The target is the cell shape determination protein CcmA from Bacteria division WOR-3.

Target sequence: MNKDDKIDSVIGKSTTIHGDVKVNGSIKVDGKVEGNVTSKESALIGKESTVKGNISCRSAVVGGKVQGNINAQDVIEFQSGAEMYGDVVCKGLIVEKGVFFEGNCRMSQETKESNK

Starting nanobody, numbered sequentially along the chain: DVQLVESGGGLVQPGGSLRLSCAASGRTFSDYAMGWFRQAPGKAREFVVAILDGSLLMDAVSLEGRFTISRDNAKNTVYLQINSLRPEDTAVYYCASVDSGRLRFRRLGGDFDYWGQGTLVTVSS

Computed backbone of the complex, before any changes:
Amino acid sequence: MNKDDKIDSVIGKSTTIHGDVKVNGSIKVDGKVEGNVTSKESALIGKESTVKGNISCRSAVVGGKVQGNINAQDVIEFQSGAEMYGDVVCKGLIVEKGVFFEGNCRMSQETKESNK
Amino acid sequence: DVQLVESGGGLVQPGGSLRLSCAASGRTFSDYAMGWFRQAPGKAREFVVAILDGSLLMDAVSLEGRFTISRDNAKNTVYLQINSLRPEDTAVYYCASVDSGRLRFRRLGGDFDYWGQGTLVTVSS
Repeated sequence: MNKDDKIDSVIGKSTTIHGDVKVNGSIKVDGKVEGNVTSKESALIGKESTVKGNISCRSAVVGGKVQGNINAQDVIEFQSGAEMYGDVVCKGLIVEKGVFFEGNCRMSQETKESNK
Repeated sequence: DVQLVESGGGLVQPGGSLRLSCAASGRTFSDYAMGWFRQAPGKAREFVVAILDGSLLMDAVSLEGRFTISRDNAKNTVYLQINSLRPEDTAVYYCASVDSGRLRFRRLGGDFDYWGQGTLVTVSS
């Protein structure tokens, strides 16, 4: 089983959260979240999951539906079947065929010096 | 194969605007993504803007929204509008496209399948 990211929290399929979720590690969302999700590491949005709110993370893998904005410090991957409604900011983007995307992507720079 | 031909480069003054064109040939304009990169002298080729399959627009934050991509599917052409030109925008501008089912964008480069020959934009007074 490939679990290179240590998952610190899992929101199961039968769970709906109304409110914000903050995790100092990685999170897997397989249920529904109506609120913002903040992870210091990876946010994995499962195929049948829905997030209505903004996601802030280091990296993300999105297989489900996101209605809101995603701000990632590094790479966001959208897997086939994913639906994204909103804007994303990231340093790298991976998009598979079969992703529905309605929004804009802003590719951030590696900017230790702001005048780059 | 697909061939990409850029045009519209030239000499412009700071503060000016320029519109580049990229005509694609060899297939219908159903490629998964098209985009623009640039390479200044002595620097690595860098991402400018891209458009994915009709609805996703991508740009680089550092370019401050001065670069806009548009697409004309009937003409198999993408355009790059460059506004408020600065001397640091001097570069060879390349059009690129992806026809695979997976696209990877990064600030310095990307997994684009086809590249044009480039068109030189020079910004100087």

All structures and binding outcomes here are computed predictions, not measurements.

## Mutant 1: Y32W+F105I

In the binder's CDR1, Tyr32 contacts target Val95 and hydrogen-bonds to the backbone of Val95 and Glu96. In CDR3, Phe105 lies against target Leu93 and Met107 and makes a backbone hydrogen bond with Leu93.

Predicted binding is much stronger, and this mutant becomes the parent sequence. Trp32 trades the hydrogen bonds for broader packing across target Val95, Glu96 and Lys97. Ile105 keeps the backbone bond and the Met107 contact, while binder Arg102 gains a salt bridge to target Glu96. Better shape complementarity is plausible, but this mutant cannot separate the two mutations.

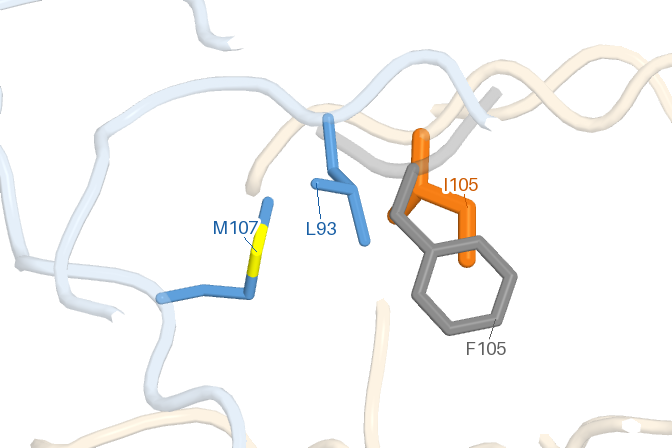
F105I beside target Leu93 and Met107, with the old side chain gray, the new one orange and target residues blue. Dashes in these pictures mark polar contacts in a single prediction; only those that persist from model to model count as bonds in the text.

## Mutant 2: I105R

Binder Ile105 rests on target Met107 and pairs its backbone with Leu93. With arginine here, the modelled interaction gets far weaker, and Ile105 stays. The complex has no reliable predicted structure, so new contacts cannot be assigned. A long, charged side chain probably suits this nonpolar patch poorly.

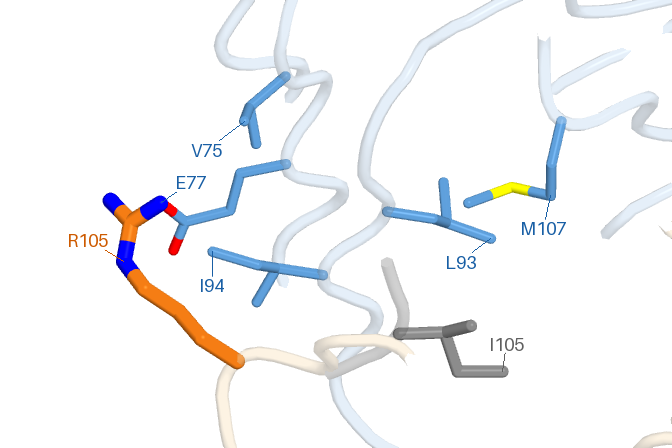
I105R overlaid on the parent's pose, with target Val75, Glu77, Leu93, Ile94 and Met107.

## Mutant 3: L56F

Leu56, in the binder's CDR2, touches target Phe101 and Asn104. The mutation is expected to enhance affinity and joins the parent sequence. Phe56 contacts target Phe101 and Cys105, and its larger, flat ring probably covers this surface more fully.

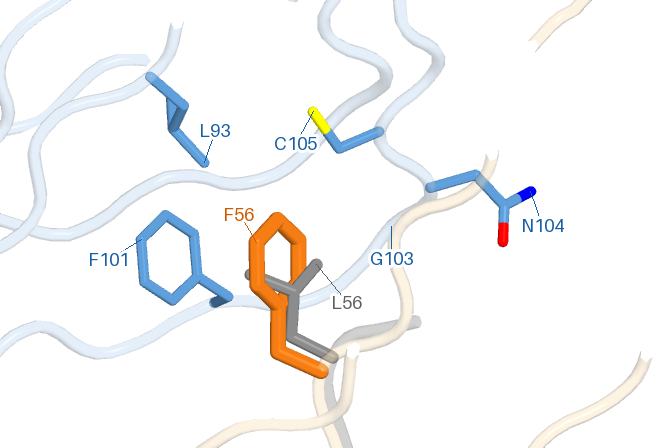
L56F with target Leu93, Phe101, Gly103, Asn104 and Cys105.

## Mutant 4: R107K

Arg107 of CDR3 only grazes target Lys91, Met107 and Glu110. Predicted binding is essentially unchanged, so arginine is retained. Lys107 lies against target Gln109, and exchanging one flexible, positive side chain for another seems to matter little at this edge.

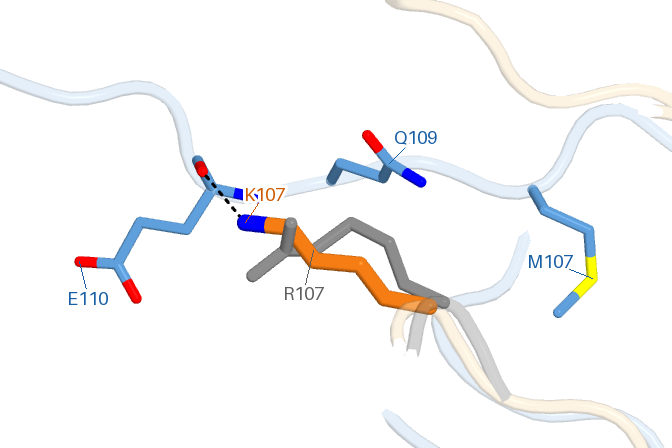
R107K near target Met107, Gln109 and Glu110.

## Mutant 5: R106Q

Binder Arg106, also in CDR3, makes glancing contact with target Lys91 and Met107. The calculation favors glutamine, which is carried forward. Gln106 just brushes target Lys91, Gly92 and Met107, so packing does not explain the gain. Removing a positive charge near Lys91 may relieve repulsion.

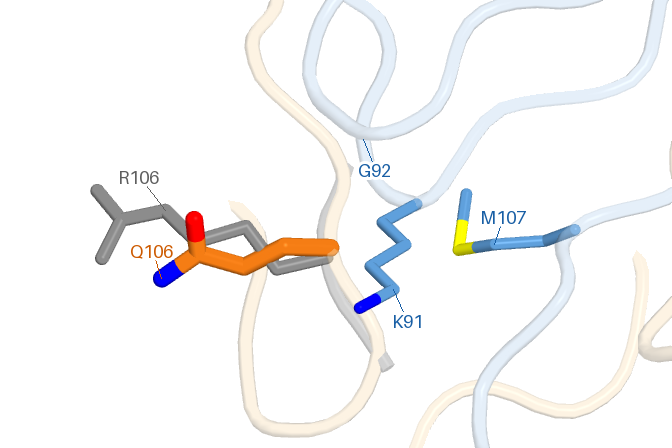
R106Q near target Lys91, Gly92 and Met107.

## Mutant 6: L52D

Leu52 of CDR2 sits against target Val95 and Phe101. Predicted binding is sharply reduced, and the mutation is discarded. Asp52 makes no lasting contact, and binder Phe56 shifts from target Gly103 and Asn104, which it touches in the parent, toward Val95. A short, charged side chain probably cannot replace leucine against these hydrophobic residues.

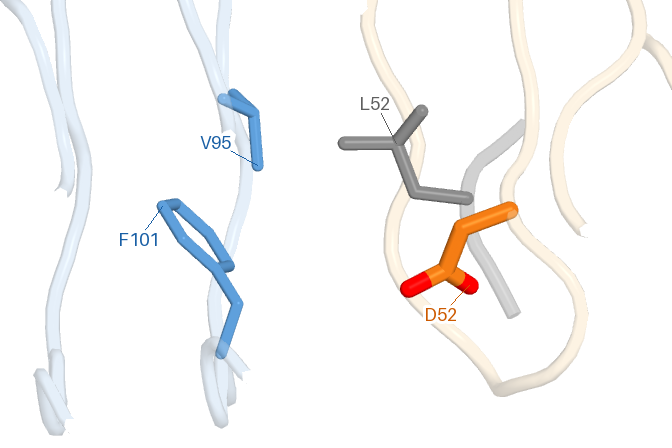
L52D with target Val95 and Phe101.

## Mutant 7: R107H

In the current parent, binder Arg107 leans on target Gln109. Histidine leaves predicted binding about the same and is not adopted. His107 keeps that contact and adds a hydrogen bond to Gln109, while binder Met58 reaches target Met107. A peripheral hydrogen bond may gain little because it merely replaces one with water.

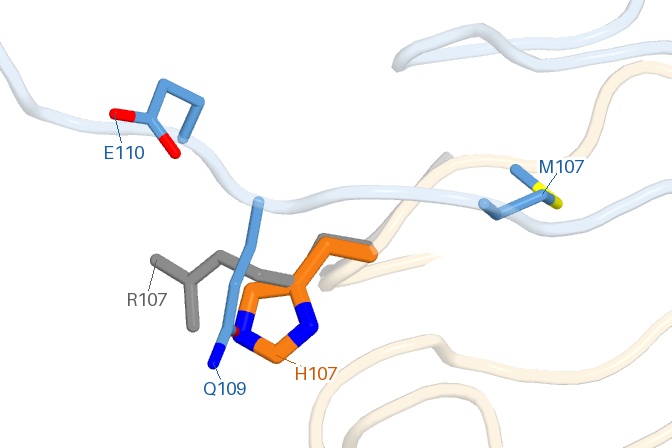
R107H near target Met107, Gln109 and Glu110.

## Mutant 8: F56W+L103R

Binder Phe56 covers target Phe101, Gly103, Asn104 and Cys105, and Leu103 of CDR3 makes a backbone hydrogen bond with target Val95.

The pair is strongly disfavored by the calculation, and neither mutation is kept. Trp56 moves to target Phe78, Leu93, Val95, Val99 and Phe101. Arg103 keeps its backbone bond and adds another hydrogen bond to the Val95 backbone, but binder Trp32 loses target Val95 and Lys97. The larger side chains may compete with Trp32 for room, although either mutation could be responsible.

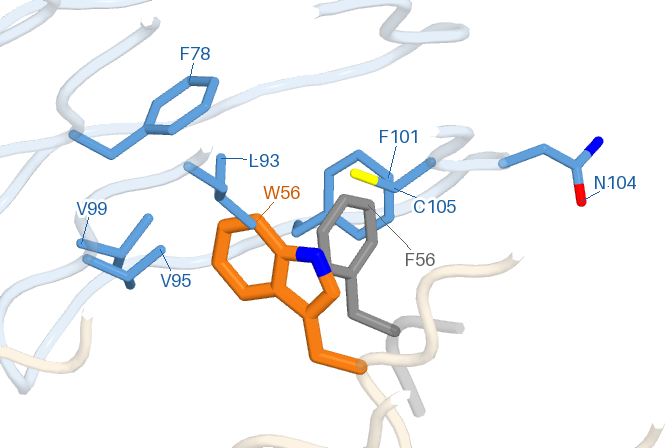
F56W with target Phe78, Leu93, Val95, Val99, Phe101, Asn104 and Cys105.

## Mutant 9: G110L+D111Y

Neither Gly110 nor Asp111 of CDR3 is in sustained contact with the target. Predicted binding is much weaker, so the parent stands. The new residues also stay clear of the target, and binder Arg107 loses target Gln109. Contacts explain little here. Glycine allows unusual backbone angles and aspartate can brace a loop, so either replacement may distort CDR3.

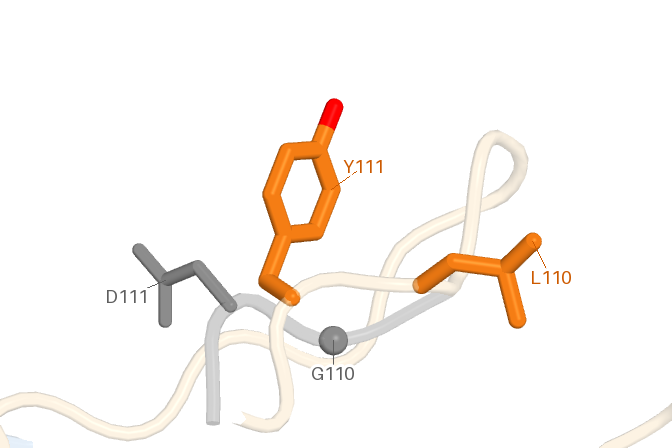
G110L+D111Y, with no target residue close enough to be drawn.

## Mutant 10: F56E+R107G

Binder Phe56 spans target Phe101 and Gly103 through Cys105, while Arg107 touches target Gln109.

Together the mutations are expected to reduce affinity greatly, and both are dropped. Glu56 still touches target Phe101 but lies against the like-charged Glu102, and Gly107 makes a backbone bond with target Lys91. Binder Leu52 loses target Val95, Leu57 loses its backbone bond to target Cys105, and Asp59 loses its salt bridge to target Arg106. Repulsion and lost aromatic packing could unsettle CDR2, though the glycine may also contribute.

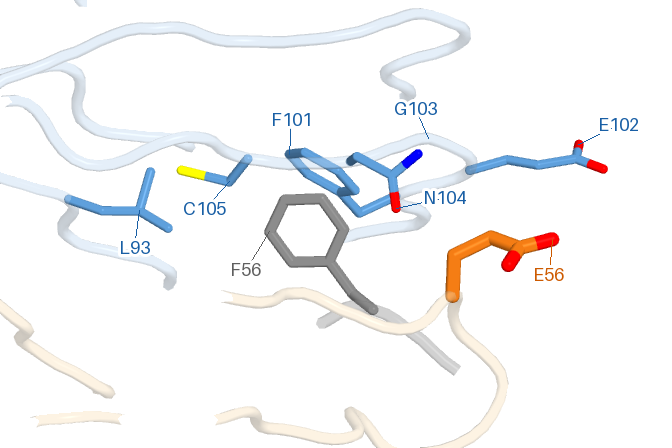
F56E with target Leu93 and Phe101 through Cys105, including Glu102.

## Mutant 11: L52V+I105T

Binder Leu52 contacts target Val95 and Phe101, and Ile105 meets target Met107 and the Leu93 backbone.

The modelled interaction gets much weaker, and the parent is retained. Val52 scarcely reaches target Val95. Thr105 preserves the contacts of isoleucine and adds a hydrogen bond to the Leu93 backbone. Both mutations remove nonpolar surface, a loss the added bond apparently cannot repay, but their shares are unknown.

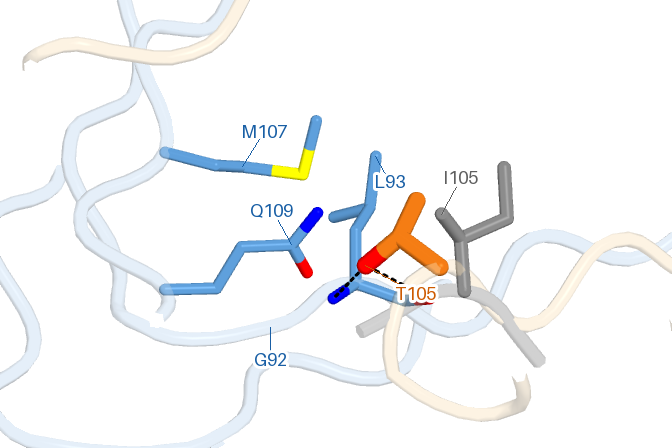
I105T with target Gly92, Leu93, Met107 and Gln109.

## Mutant 12: R104I

Arg104 of CDR3 lies along target Ile94. Predicted binding is reduced, so arginine stays. Ile104 touches the same residue, leaving the contacts uninformative. Branching next to the backbone may fit less well than the flexible stem of arginine.

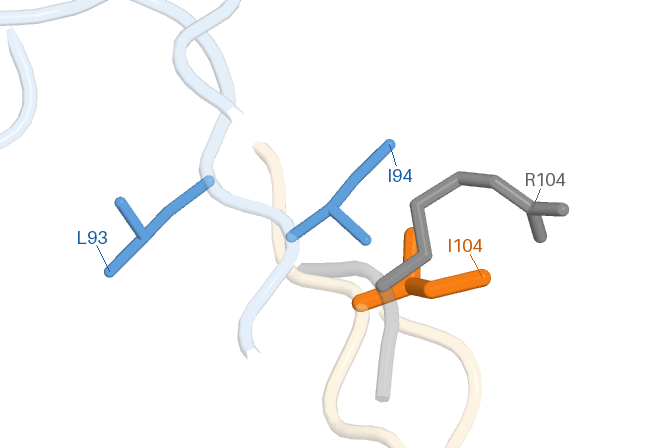
R104I with target Leu93 and Ile94.

## Mutant 13: I105F

This mutation restores the starting residue where binder Ile105 touches target Met107 and bonds to the Leu93 backbone. The calculation strongly disfavors it, and isoleucine remains. Phe105 keeps both interactions and also presses against Leu93, so more contact need not mean a better fit. The ring may be too bulky here. Made alone, this reversal suggests that F105I contributes to the gain in mutant 1.

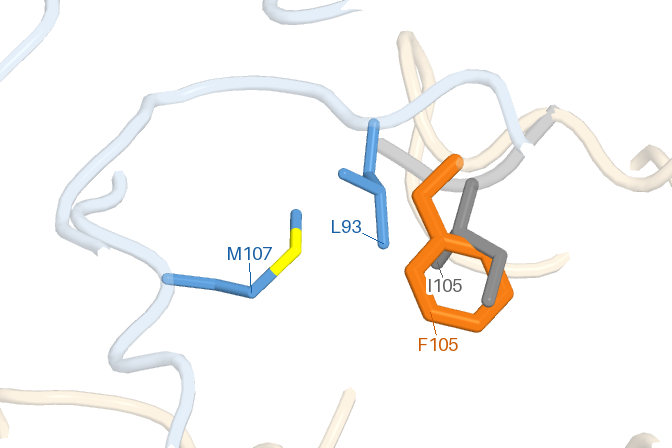
I105F with target Leu93 and Met107.

## Mutant 14: L103I

Binder Leu103 engages target Val95 through a backbone hydrogen bond. Predicted binding is practically unchanged, and leucine is kept. Ile103 makes the same bond, although binder Phe56 loses target Gly103 and Asn104 and binder Arg107 loses target Gln109. A position that works through its backbone can probably accept a side chain of similar size and character.

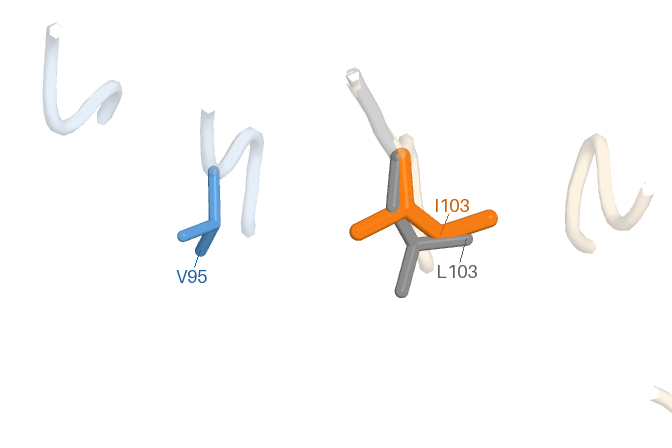
L103I beside target Val95.

## Mutant 15: R102P

Arg102 of CDR3 rests against target Ile94. Proline is expected to reduce affinity and is not carried forward. Pro102 only skims target Ile94, Val95 and Glu96. Binder Gly101 loses its backbone bond with target Lys97, and binder Leu52 loses target Val95, although Ser62 and Arg107 of the binder gain hydrogen bonds to target Gln109. The rigid ring probably bends a segment that must lie along the target strand.

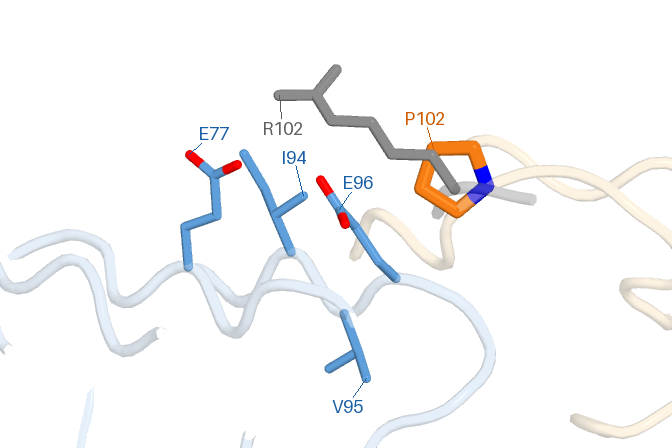
R102P with target Glu77, Ile94, Val95 and Glu96.

## Mutant 16: W32S

Binder Trp32 stretches across target Val95, Glu96 and Lys97. With serine, predicted binding is far weaker, so tryptophan stays. Ser32 has no persistent contact, and binder Phe56 slides from target Gly103 and Asn104 toward Leu93. The large ring appears to supply packing that a small polar residue cannot.

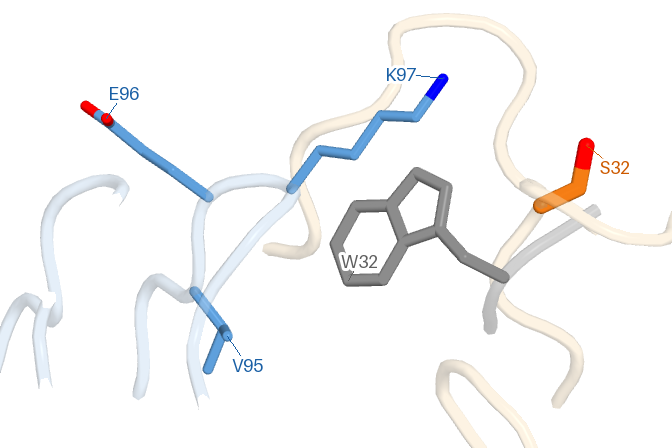
W32S with target Val95, Glu96 and Lys97.

## Mutant 17: G101S+R104L

Gly101 of CDR3 makes a backbone bond with target Lys97, and binder Arg104 touches target Ile94. The modelled interaction holds about level, and the parent is unchanged. Ser101 and Leu104 preserve these contacts, while binder Arg107 exchanges target Gln109 for a salt bridge with Glu110. Leucine, which branches farther from the backbone, may suit position 104 better than isoleucine, but the two mutations could also offset each other.

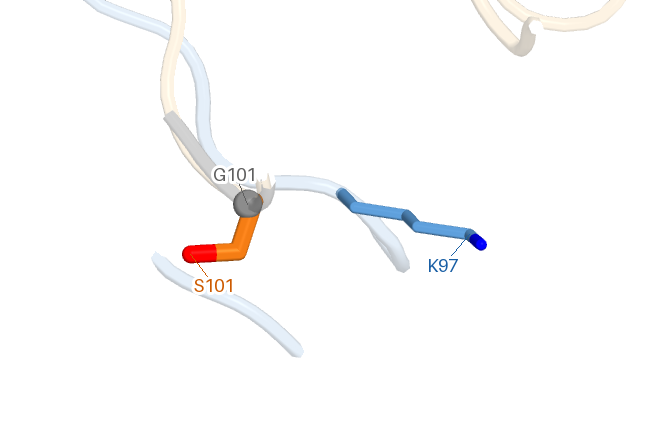
G101S beside target Lys97.

## Mutant 18: F56L

Binder Phe56, which covers target Phe101, Gly103, Asn104 and Cys105, reverts to leucine. Predicted binding is weaker, and phenylalanine is retained. Leu56 reaches only Phe101, supporting the inference from mutant 3 that the ring covers this surface better.

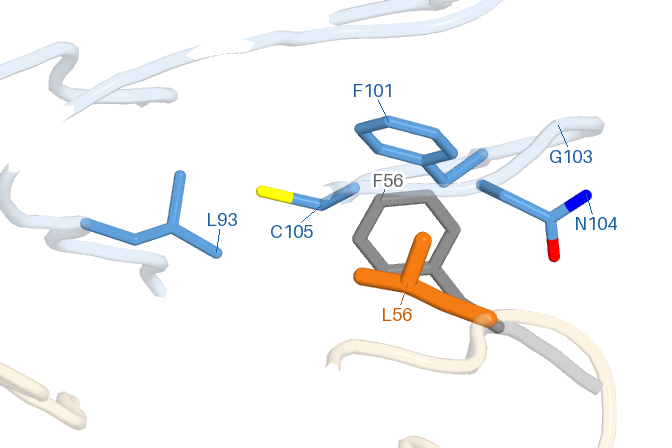
F56L with target Leu93, Phe101, Gly103, Asn104 and Cys105.

## What the target asks of a binder

The best design is mutant 5, which carries Y32W+L56F+F105I+R106Q. Its modelled interface is confident, and its predicted binding is much stronger than that of the starting nanobody.

Final sequence: DVQLVESGGGLVQPGGSLRLSCAASGRTFSDWAMGWFRQAPGKAREFVVAILDGSFLMDAVSLEGRFTISRDNAKNTVYLQINSLRPEDTAVYYCASVDSGRLRIQRLGGDFDYWGQGTLVTVSS

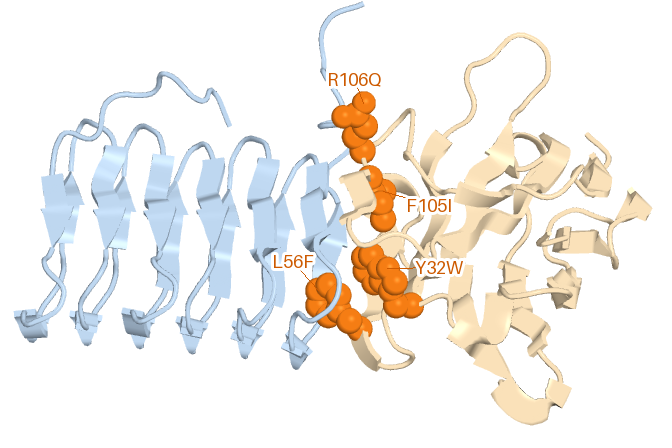
The final complex, with the target pale blue, the binder pale orange and the mutated side chains as orange spheres.

The predictions favor a binder that pairs its backbone with two stretches of the target. In CDR3, Gly101, Leu103 and Ile105 bond to target Lys97, Val95 and Leu93. On the CDR2 side, Leu57, Asp59 and framework Val61 bond to target Cys105 and Met107, and Asp59 adds a salt bridge to target Arg106.

Around these bonds, the calculation favors nonpolar side chains of the appropriate size: tryptophan at binder position 32 over target Val95 to Lys97, leucine at 52 against Val95 and Phe101, phenylalanine at 56 beside Phe101, and isoleucine at 105 on Met107. Binder Phe47 and Met58 add further hydrophobic contact, though neither is varied here. Near target Lys91, neutral glutamine is preferred to arginine at binder position 106. Position 107 accepts arginine, lysine or histidine, and 103 accepts leucine or isoleucine.

The predictions argue against charge at binder positions 52 and 105, a small polar residue at 32, phenylalanine at 105, proline at 102 and isoleucine at 104. Paired mutations also suggest caution with tryptophan or glutamate at 56, arginine at 103, smaller residues at 52 and 105, and replacement of binder Gly110 and Asp111, which may shape CDR3 without touching the target.